Scientist: The design is a nanobody against a MoaF-like domain-containing protein from Emticicia.

Target sequence: MNKILLLIGSIVFLSSCVGKGEEIPLIKTGKLEVGQTYVYDYGDALYEVKCLTDSTLRWECVFGEEKGRQETDRYYQKELEGNSVFVTWAEADGIGVSQVIDFNKNKVQSYLLIDKKIELAEAKITKK

Starting nanobody: QLQLVESGGGLVQAGGSLRLSCTASGRTGAMGWFRQGPGKEREFVASIKYSGYDTYYADSVKGRFTISRDNAKNTLYLQMNSLKSEDTAVYYCAKLRHGGRLRPDPTVDRVDVWGKGTRVTVSS

This is the structural model for those sequences.
């Protein structure tokens, strides 16, 4: 009876999704809250981002080369494990925004689709 | 306003290595390296965002050159390995437009600030 390794492998794989409470440590989830303004700090640029409703947000560049640029766009967010969220929206000029926000590390990893290319950027996030 | 001073240029044998430095007089955002070879136009070599993680390279140097920065020292670096005679040029440190959530602009005519350059000669 030498099936322990195979069962262990299968059990570990199965528990990652269904064994939610057992394989997953204390799950912490976070999200962008309606009414809260967040500051994204890229070092040489600052953006304010506020969820106005559960489906619209306003962003504004308040420092840096894009200073004064702002829009209200439709967004989606999906809570992730580990006090994190995936957030996405499209901007009027066709820029696609996808972000992973880690609220434990106060970090945004941003992936912008611009002119058929993905531009990566990293910001610190704080509540205003 | 912003001053950029390069150092570390010199004579090196083909296949060798050299490390360039650029000290900025103050904090700056996206930075890069350009070069101008004999009888050639100034061309983009590499750029880096403020965070130090987002880097970009010309195809001709990819895999051989590594750009990095130390923001505590306001210093930009270019590690040049496996040097070739084609790498002979005056190398310029530059402050680039954009950065933040946008890719730094590699266009020579849109560079915000230039350094004075440092000469690299690769001998065969």
């Amino acid at each position: 009876m030498n099936k322990i390794l195979l069962l262990i492998g299968s059990i570990v794989f199965l528990s990652s999704c269904v064994g939610k409470g057992e394989e997953i440590p204390l799950i912490k989830t976070g999200k962008l809250e309606v009414g809260q303004t967040y500051v994204y700090d890229y070092g040489d640029a600052l953006y304010e981002v506020k969820c106005l409703t559960d489906s619209t947000l306003r962003w504004e560049c308040v420092f840096g080369e894009e200073k004064g640029r702002q829009e209200t766009d439709r967004y989606y967010q999906k809570e992730l494990e580990g006090n994190s969220v995936f957030v996405t929206w499209a901007e009027a000029d066709g820029i696609g925004v996808s972000q992973v926000i880690d609220f434990n590390k106060n970090k945004v990893q941003s992936y912008l689709l611009i002119d058929k290319k993905i531009e990566l950027a990293e910001a610190k996030i704080t509540k205003k | 306003q912003l001053q950029l001073v390069e150092s570390g240029g010199g004579l090196v044998q083909a296949g060798g290595s050299l490390r360039l430095s650029c000290t900025a007089s103050g904090r700056t955002g996206a930075m890069g390296w350009f070069r101008q070879g004999p009888g050639k136009e100034r061309e983009f070599v590499a750029s880096i965002k403020y965070s130090g993680y987002d880097t970009y390279y010309a195809d001709s140097v990819k895999g051989r050159f590594t750009i990095s920065r130390d923001n505590a020292k306001n210093t930009l670096y270019l590690q040049m390995n496996s040097l070739k005679s084609e790498d002979t040029a005056v190398y310029y440190c530059a402050k680039l437009r954009h950065g933040g959530r946008l890719r730094p602009d590699p266009t020579v005519d849109r560079v915000d600030v230039w350094g004075k350059g440092t000469r690299v000669t690769v001998s065969s």

With each chain numbered sequentially, not by an antibody scheme, how does the binder sit?

Colleague: It lies across several strands and the neighboring acidic loops. Binder R101 packs against target Y42, Y47 and L112 and forms salt bridges with E66 and E91. Binder K49, Y56 and R103 gather around target E119, while binder R27, Y50, H98 and G100 meet the target's loops at G43, D44 and E65. All structures and outcomes here are computed, with no confirmation by experiment.

Scientist: What does G100F do? That binder glycine hydrogen-bonds through its backbone to target D44.

Colleague: The design is predicted to bind far worse than the start, and it has no reliable pose. The loop may need glycine's small size or backbone freedom.

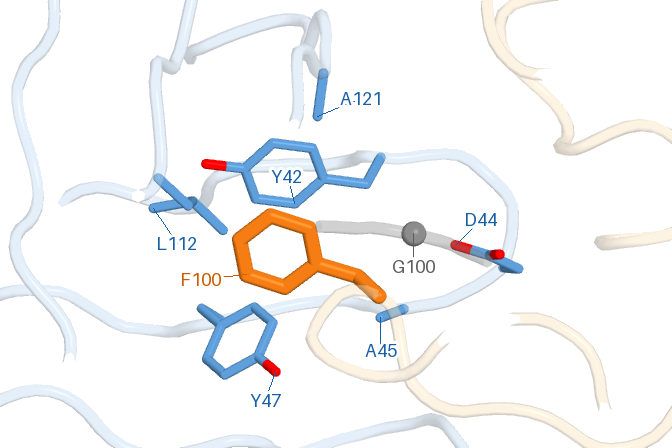
Binder swap G100F, with the old residue gray, the new one orange, and target residues including Y42, D44 and Y47 blue. In every panel, a dashed line is a polar contact in that particular model; the text counts only contacts that most of the models share.

Scientist: And Y53E, where the binder's tyrosine only grazes target E122?

Colleague: Predicted binding is worse, and the binder's placement is uncertain. Repulsion between the new glutamate and target E122 is a plausible cause.

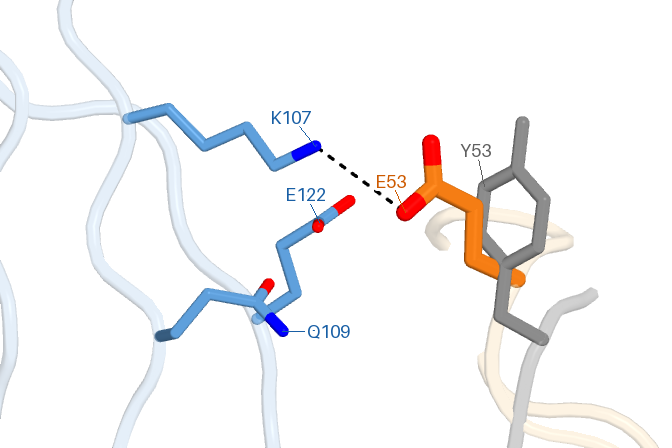
Y53E with target K107, Q109 and E122.

Scientist: How about G100L, putting leucine at the backbone contact with target D44?

Colleague: It is predicted to bind worse, with no dependable pose. Both an aliphatic and an aromatic side chain cost something here, which suggests the trouble goes beyond ring shape.

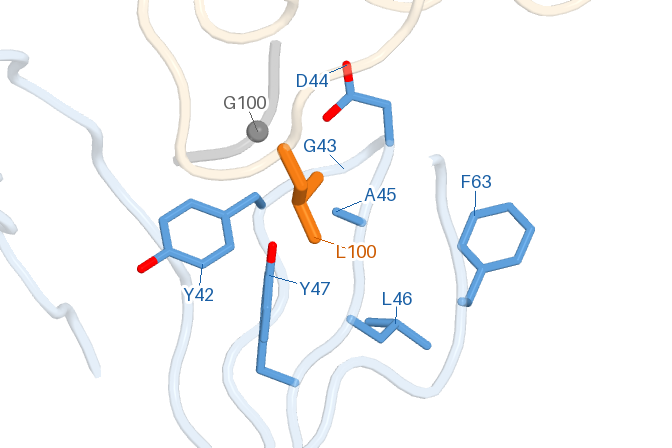
G100L laid onto the earlier design's pose, with target Y42, D44 and Y47.

Scientist: Binder Y50 rests against target G43. What if Y50F removes its hydroxyl?

Colleague: That design is predicted to bind about as well, so the start remains the best design so far. Phenylalanine packs against target G43 and D44, and binder Y53 settles against target E122. The hydroxyl seems dispensable.

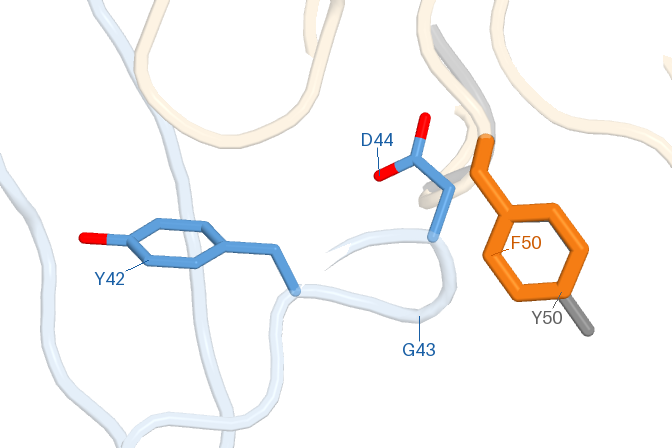
Y50F with target Y42, G43 and D44.

Scientist: What about R101L? Besides its packing and salt bridges, that arginine hydrogen-bonds to target Y47, though it lies near the target's positive R69.

Colleague: Predicted binding is far worse, and no trustworthy pose emerges. Leucine offers a nonpolar surface, but probably cannot replace a long side chain that carries positive charge to target E66 and E91.

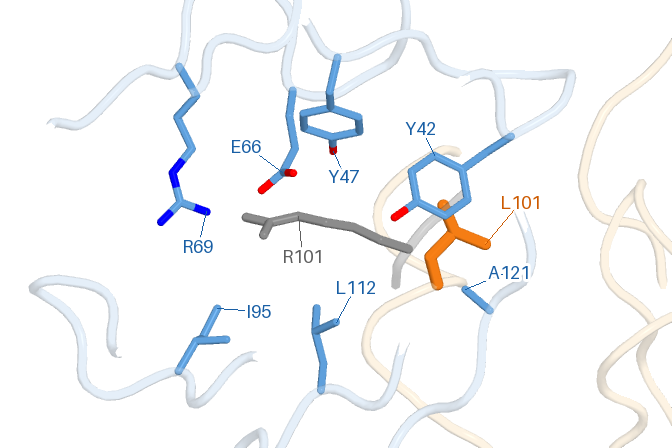
R101L laid onto the earlier design's pose, with target Y42, Y47, E66 and R69.

Scientist: Binder H98 packs against target E65 and bonds to it through the backbone. How does H98G fare?

Colleague: It is predicted to bind better and becomes the best design so far. Glycine only brushes target E65, so the contacts don't explain the gain. Perhaps it relieves strain in the binder's loop.

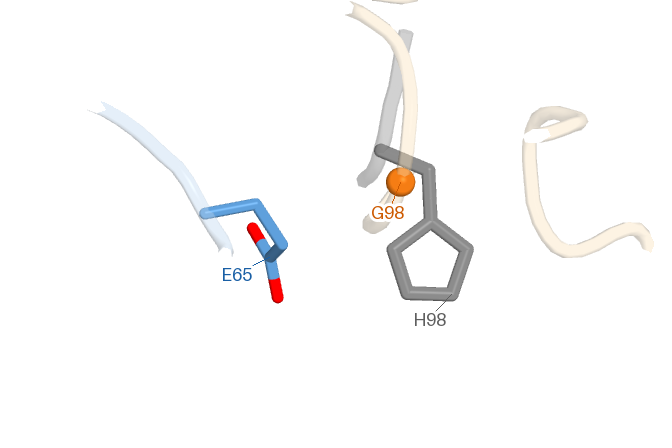
H98G with target E65.

Scientist: With H98G carried forward, what does R101Y do to the arginine's place among the target's tyrosines and glutamates?

Colleague: The design is predicted to bind far worse and cannot be placed with confidence. Tyrosine can pack and hydrogen-bond, but like leucine it forms no salt bridges, which may be the shared problem.

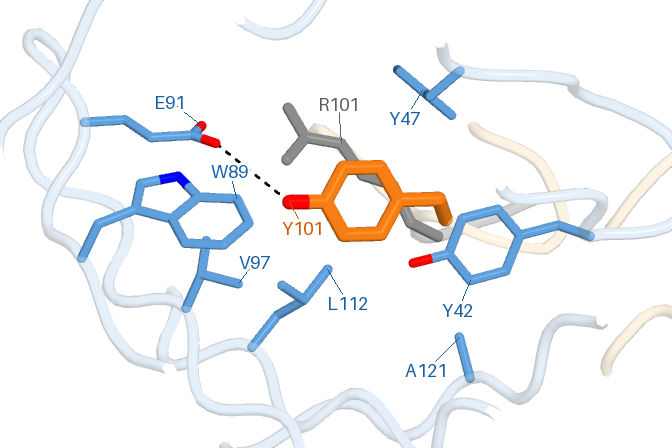
R101Y with target Y42, Y47, W89 and E91.

Scientist: And G100F alongside H98G? Binder G100 still has its backbone bond to target D44.

Colleague: Far worse in predicted binding, with the pose unresolved. A glycine at binder position 98 apparently doesn't make up for losing the one at 100.

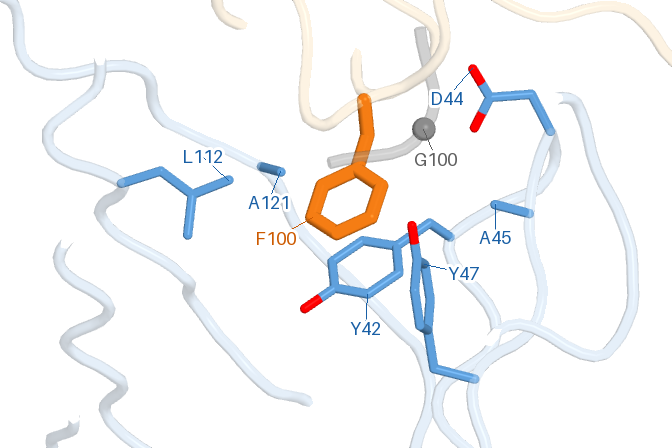
G100F with target Y42, D44, Y47 and L112.

Scientist: Binder R103 packs against target E119 and forms a salt bridge with it, but sits near the target's positive K117. What does R103Q give?

Colleague: A design predicted to bind worse. Glutamine keeps the packing without the salt bridge, and binder K49 loses its own bridge to target E119. That attraction likely outweighs any repulsion from target K117.

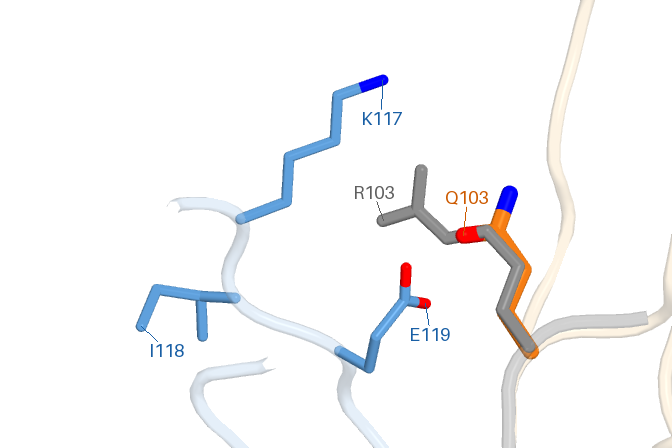
R103Q with target K117, I118 and E119.

Scientist: What about L102Y, where the binder's leucine lies against target E66?

Colleague: This is predicted to bind better, making H98G+L102Y the best design so far. Tyrosine hydrogen-bonds to target E66 and R69 and packs against E66, L112 and I114. A ring with a polar tip probably suits this mix of nonpolar and charged neighbors.

Elsewhere, target E65 gains a salt bridge with binder K95 and a backbone bond from binder G98. Against that, the binder's acidic D112 comes near target E65, and binder R101 loses its hydrogen bond to target Y47.

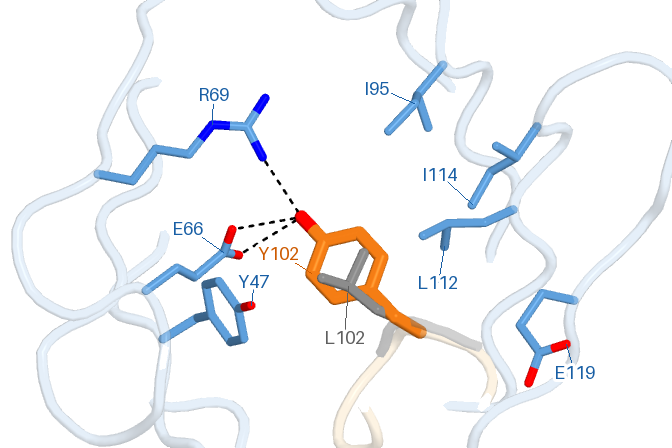
L102Y with target E66, R69, L112 and I114.

Scientist: With Y102 in the binder, how does G100F fare at the backbone contact with target D44?

Colleague: It is predicted to bind far worse. The ring packs against target Y42 and Y47, while binder R101 loses its packing on both and the bond to target D44 disappears. Binder D54 also nears the like-charged target E119, which loses packing from binder Y56. Binder R27 and R101 gain packing on target G43 and E66 respectively, but the ring seems to compete for the arginine's space.

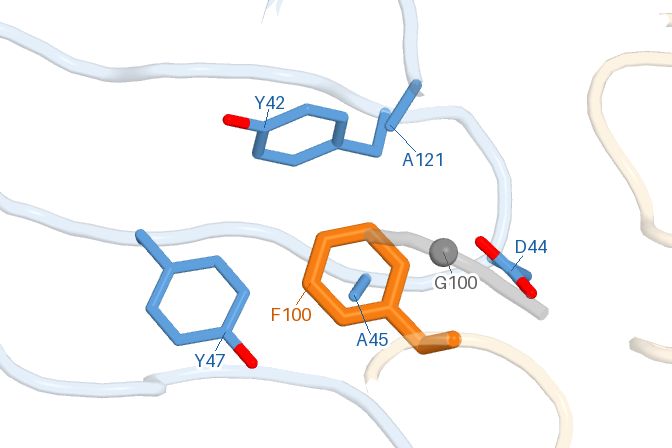
G100F with target Y42, D44, A45 and Y47.

Scientist: Binder A30 makes only glancing contact with target D44. What happens with A30S?

Colleague: Predicted binding is worse. Serine's contact is just as marginal, so the interface offers no clear explanation.

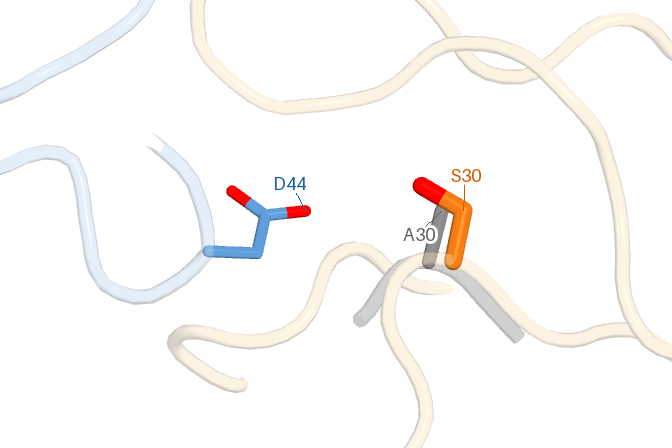
A30S with target D44.

Scientist: Binder Y50 now packs against both G43 and D44 of the target. What about Y50R?

Colleague: That design is predicted to bind worse. Arginine packs against the same residues without forming a salt bridge to target D44, and binder K95 loses its bridge to target E65. An aromatic ring may fit this loop better than a flexible chain.

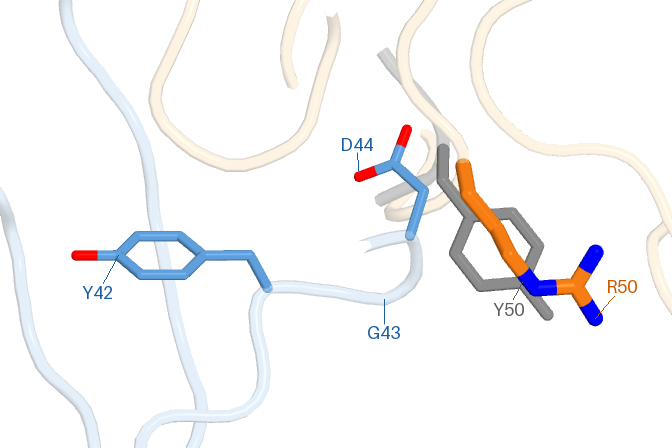
Y50R with target Y42, G43 and D44.

Scientist: And Y102R? The binder's tyrosine bonds to target E66 and R69 and leans on L112 and I114.

Colleague: It is predicted to bind far worse, with no credible pose. Arginine could in principle pair with target E66, but it would bring positive charge near R69 and probably suits the nonpolar patch less than leucine or tyrosine does.

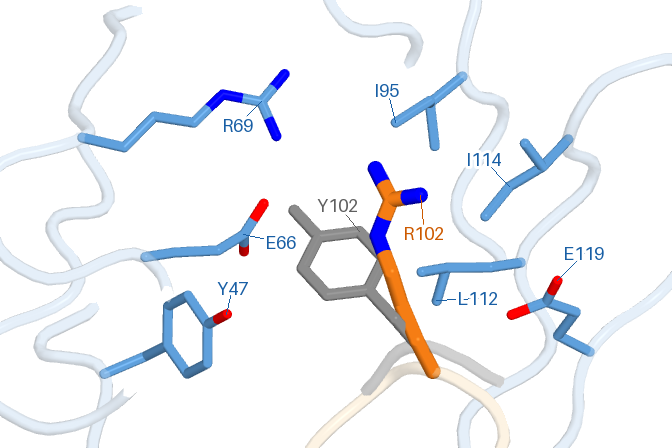
Y102R with target E66, R69, L112 and I114.

Scientist: What does G99Y do, given that this binder glycine scarcely reaches target D44?

Colleague: Predicted binding is far worse, and the pose is uncertain. The glycine may allow a turn or a close approach that tyrosine prevents, so a residue can matter while touching very little.

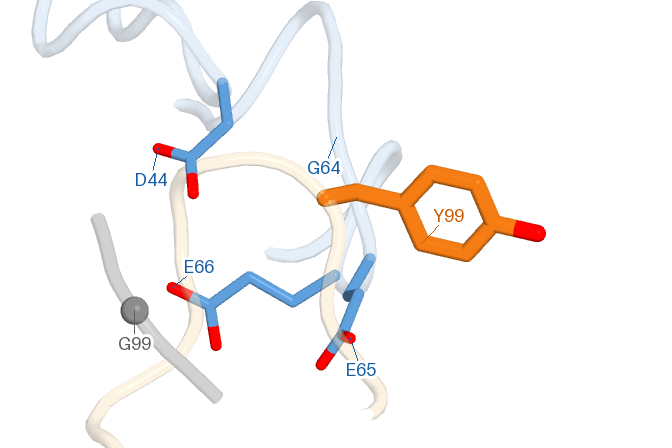
G99Y laid onto the earlier design's pose, with target D44, G64, E65 and E66.

Scientist: How about Y50Q, replacing the ring that lies on target G43 and D44?

Colleague: The design is predicted to bind far worse. Glutamine keeps that packing, but binder Y56 loses its hydrogen bond and packing with target E119, and binder K95 loses its bridge to target E65. Since phenylalanine is tolerated and arginine is not, a ring here may help seat the surrounding interface.

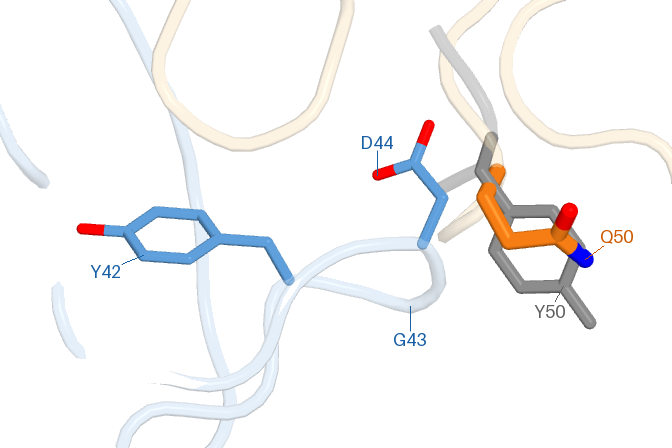
Y50Q with target Y42, G43 and D44.

Scientist: Binder K49 forms a salt bridge with target E119 and bonds to the backbone of L120. What does K49R do?

Colleague: It is predicted to bind worse. Arginine keeps the bond to target L120 and packs against A121, but the salt bridge goes. So do binder Y56's contacts with target E119 and binder K95's bridge to target E65. The charge is unchanged, so arginine's larger head probably fits less well.

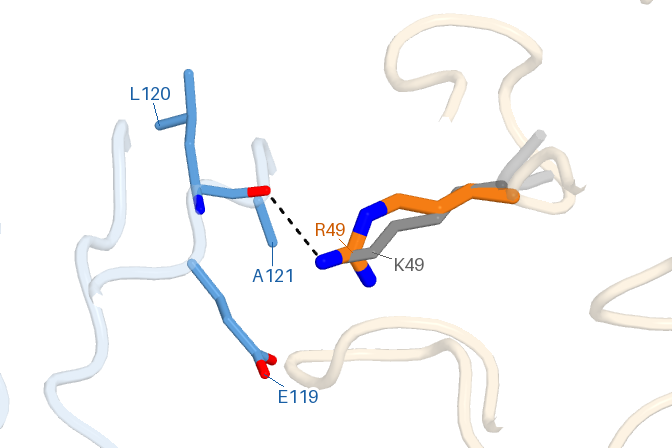
K49R with target E119, L120 and A121.

Scientist: And D54N? That binder aspartate just skims target L120, A121 and E122.

Colleague: It is predicted to bind better and becomes the best design so far. Asparagine hydrogen-bonds to the backbone of target L120. Its amide can donate a hydrogen bond where aspartate cannot, and shedding negative charge near target E119 and E122 probably helps too. Binder K95 loses its bridge to target E65 here as well, so that bridge seems unnecessary.

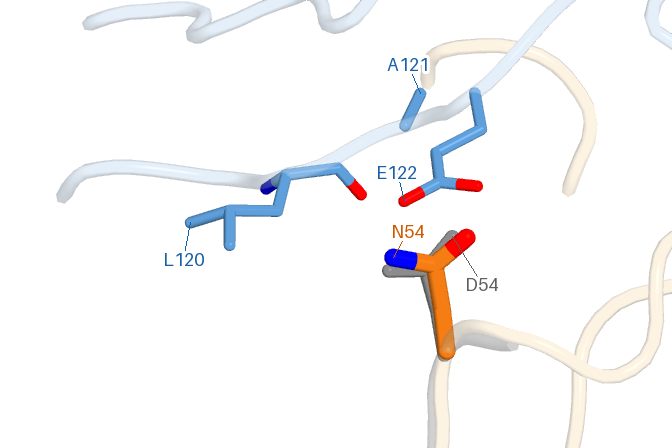
D54N with target L120, A121 and E122.

Scientist: Which design comes out best overall?

Colleague: H98G+L102Y+D54N. It is predicted to bind far better than the start, with moderate confidence in the modelled interface.

Its sequence is: QLQLVESGGGLVQAGGSLRLSCTASGRTGAMGWFRQGPGKEREFVASIKYSGYNTYYADSVKGRFTISRDNAKNTLYLQMNSLKSEDTAVYYCAKLRGGGRYRPDPTVDRVDVWGKGTRVTVSS

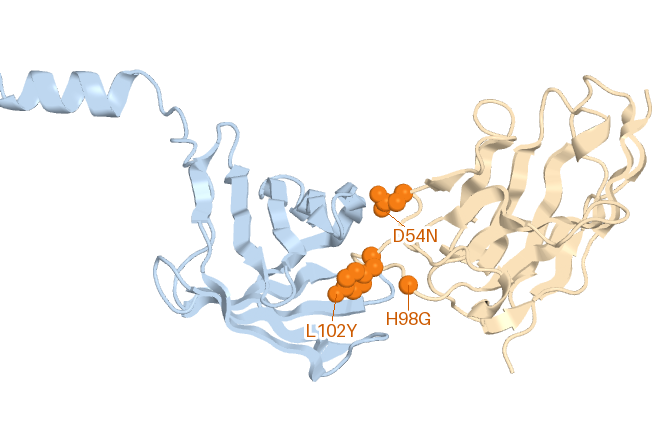
The whole final complex, with the target pale blue, the binder pale orange and the side chains that differ from the start as orange spheres.

Scientist: So what does this target want from a binder?

Colleague: The predictions favor arginine at binder position 101, packing against target Y42, Y47 and L112 while pairing with E66 and E91. At binder 102 they favor tyrosine, with its ring on target L112 and I114 and hydrogen bonds to E66 and R69. Glycine is preferred at binder 98, 99 and 100, probably because it lets the loop fit closely.

Around target E119 and L120, they favor lysine at binder 49, arginine at 103 and a neutral hydrogen-bond donor such as asparagine at 54. Binder Y56 also makes contact there, though no swap tests it. Binder 50 does best with an aromatic ring, either tyrosine or phenylalanine, against target G43 and D44.

On the binder, the predictions argue against bulk at 99 or 100, losing the positive charge at 101 or 103, acidic side chains at 53 or 54, and serine at 30. Although the site is acidic, arginine at 49, 50 or 102 is predicted to weaken binding, so positive charge seems to help only where the side chain's shape also fits.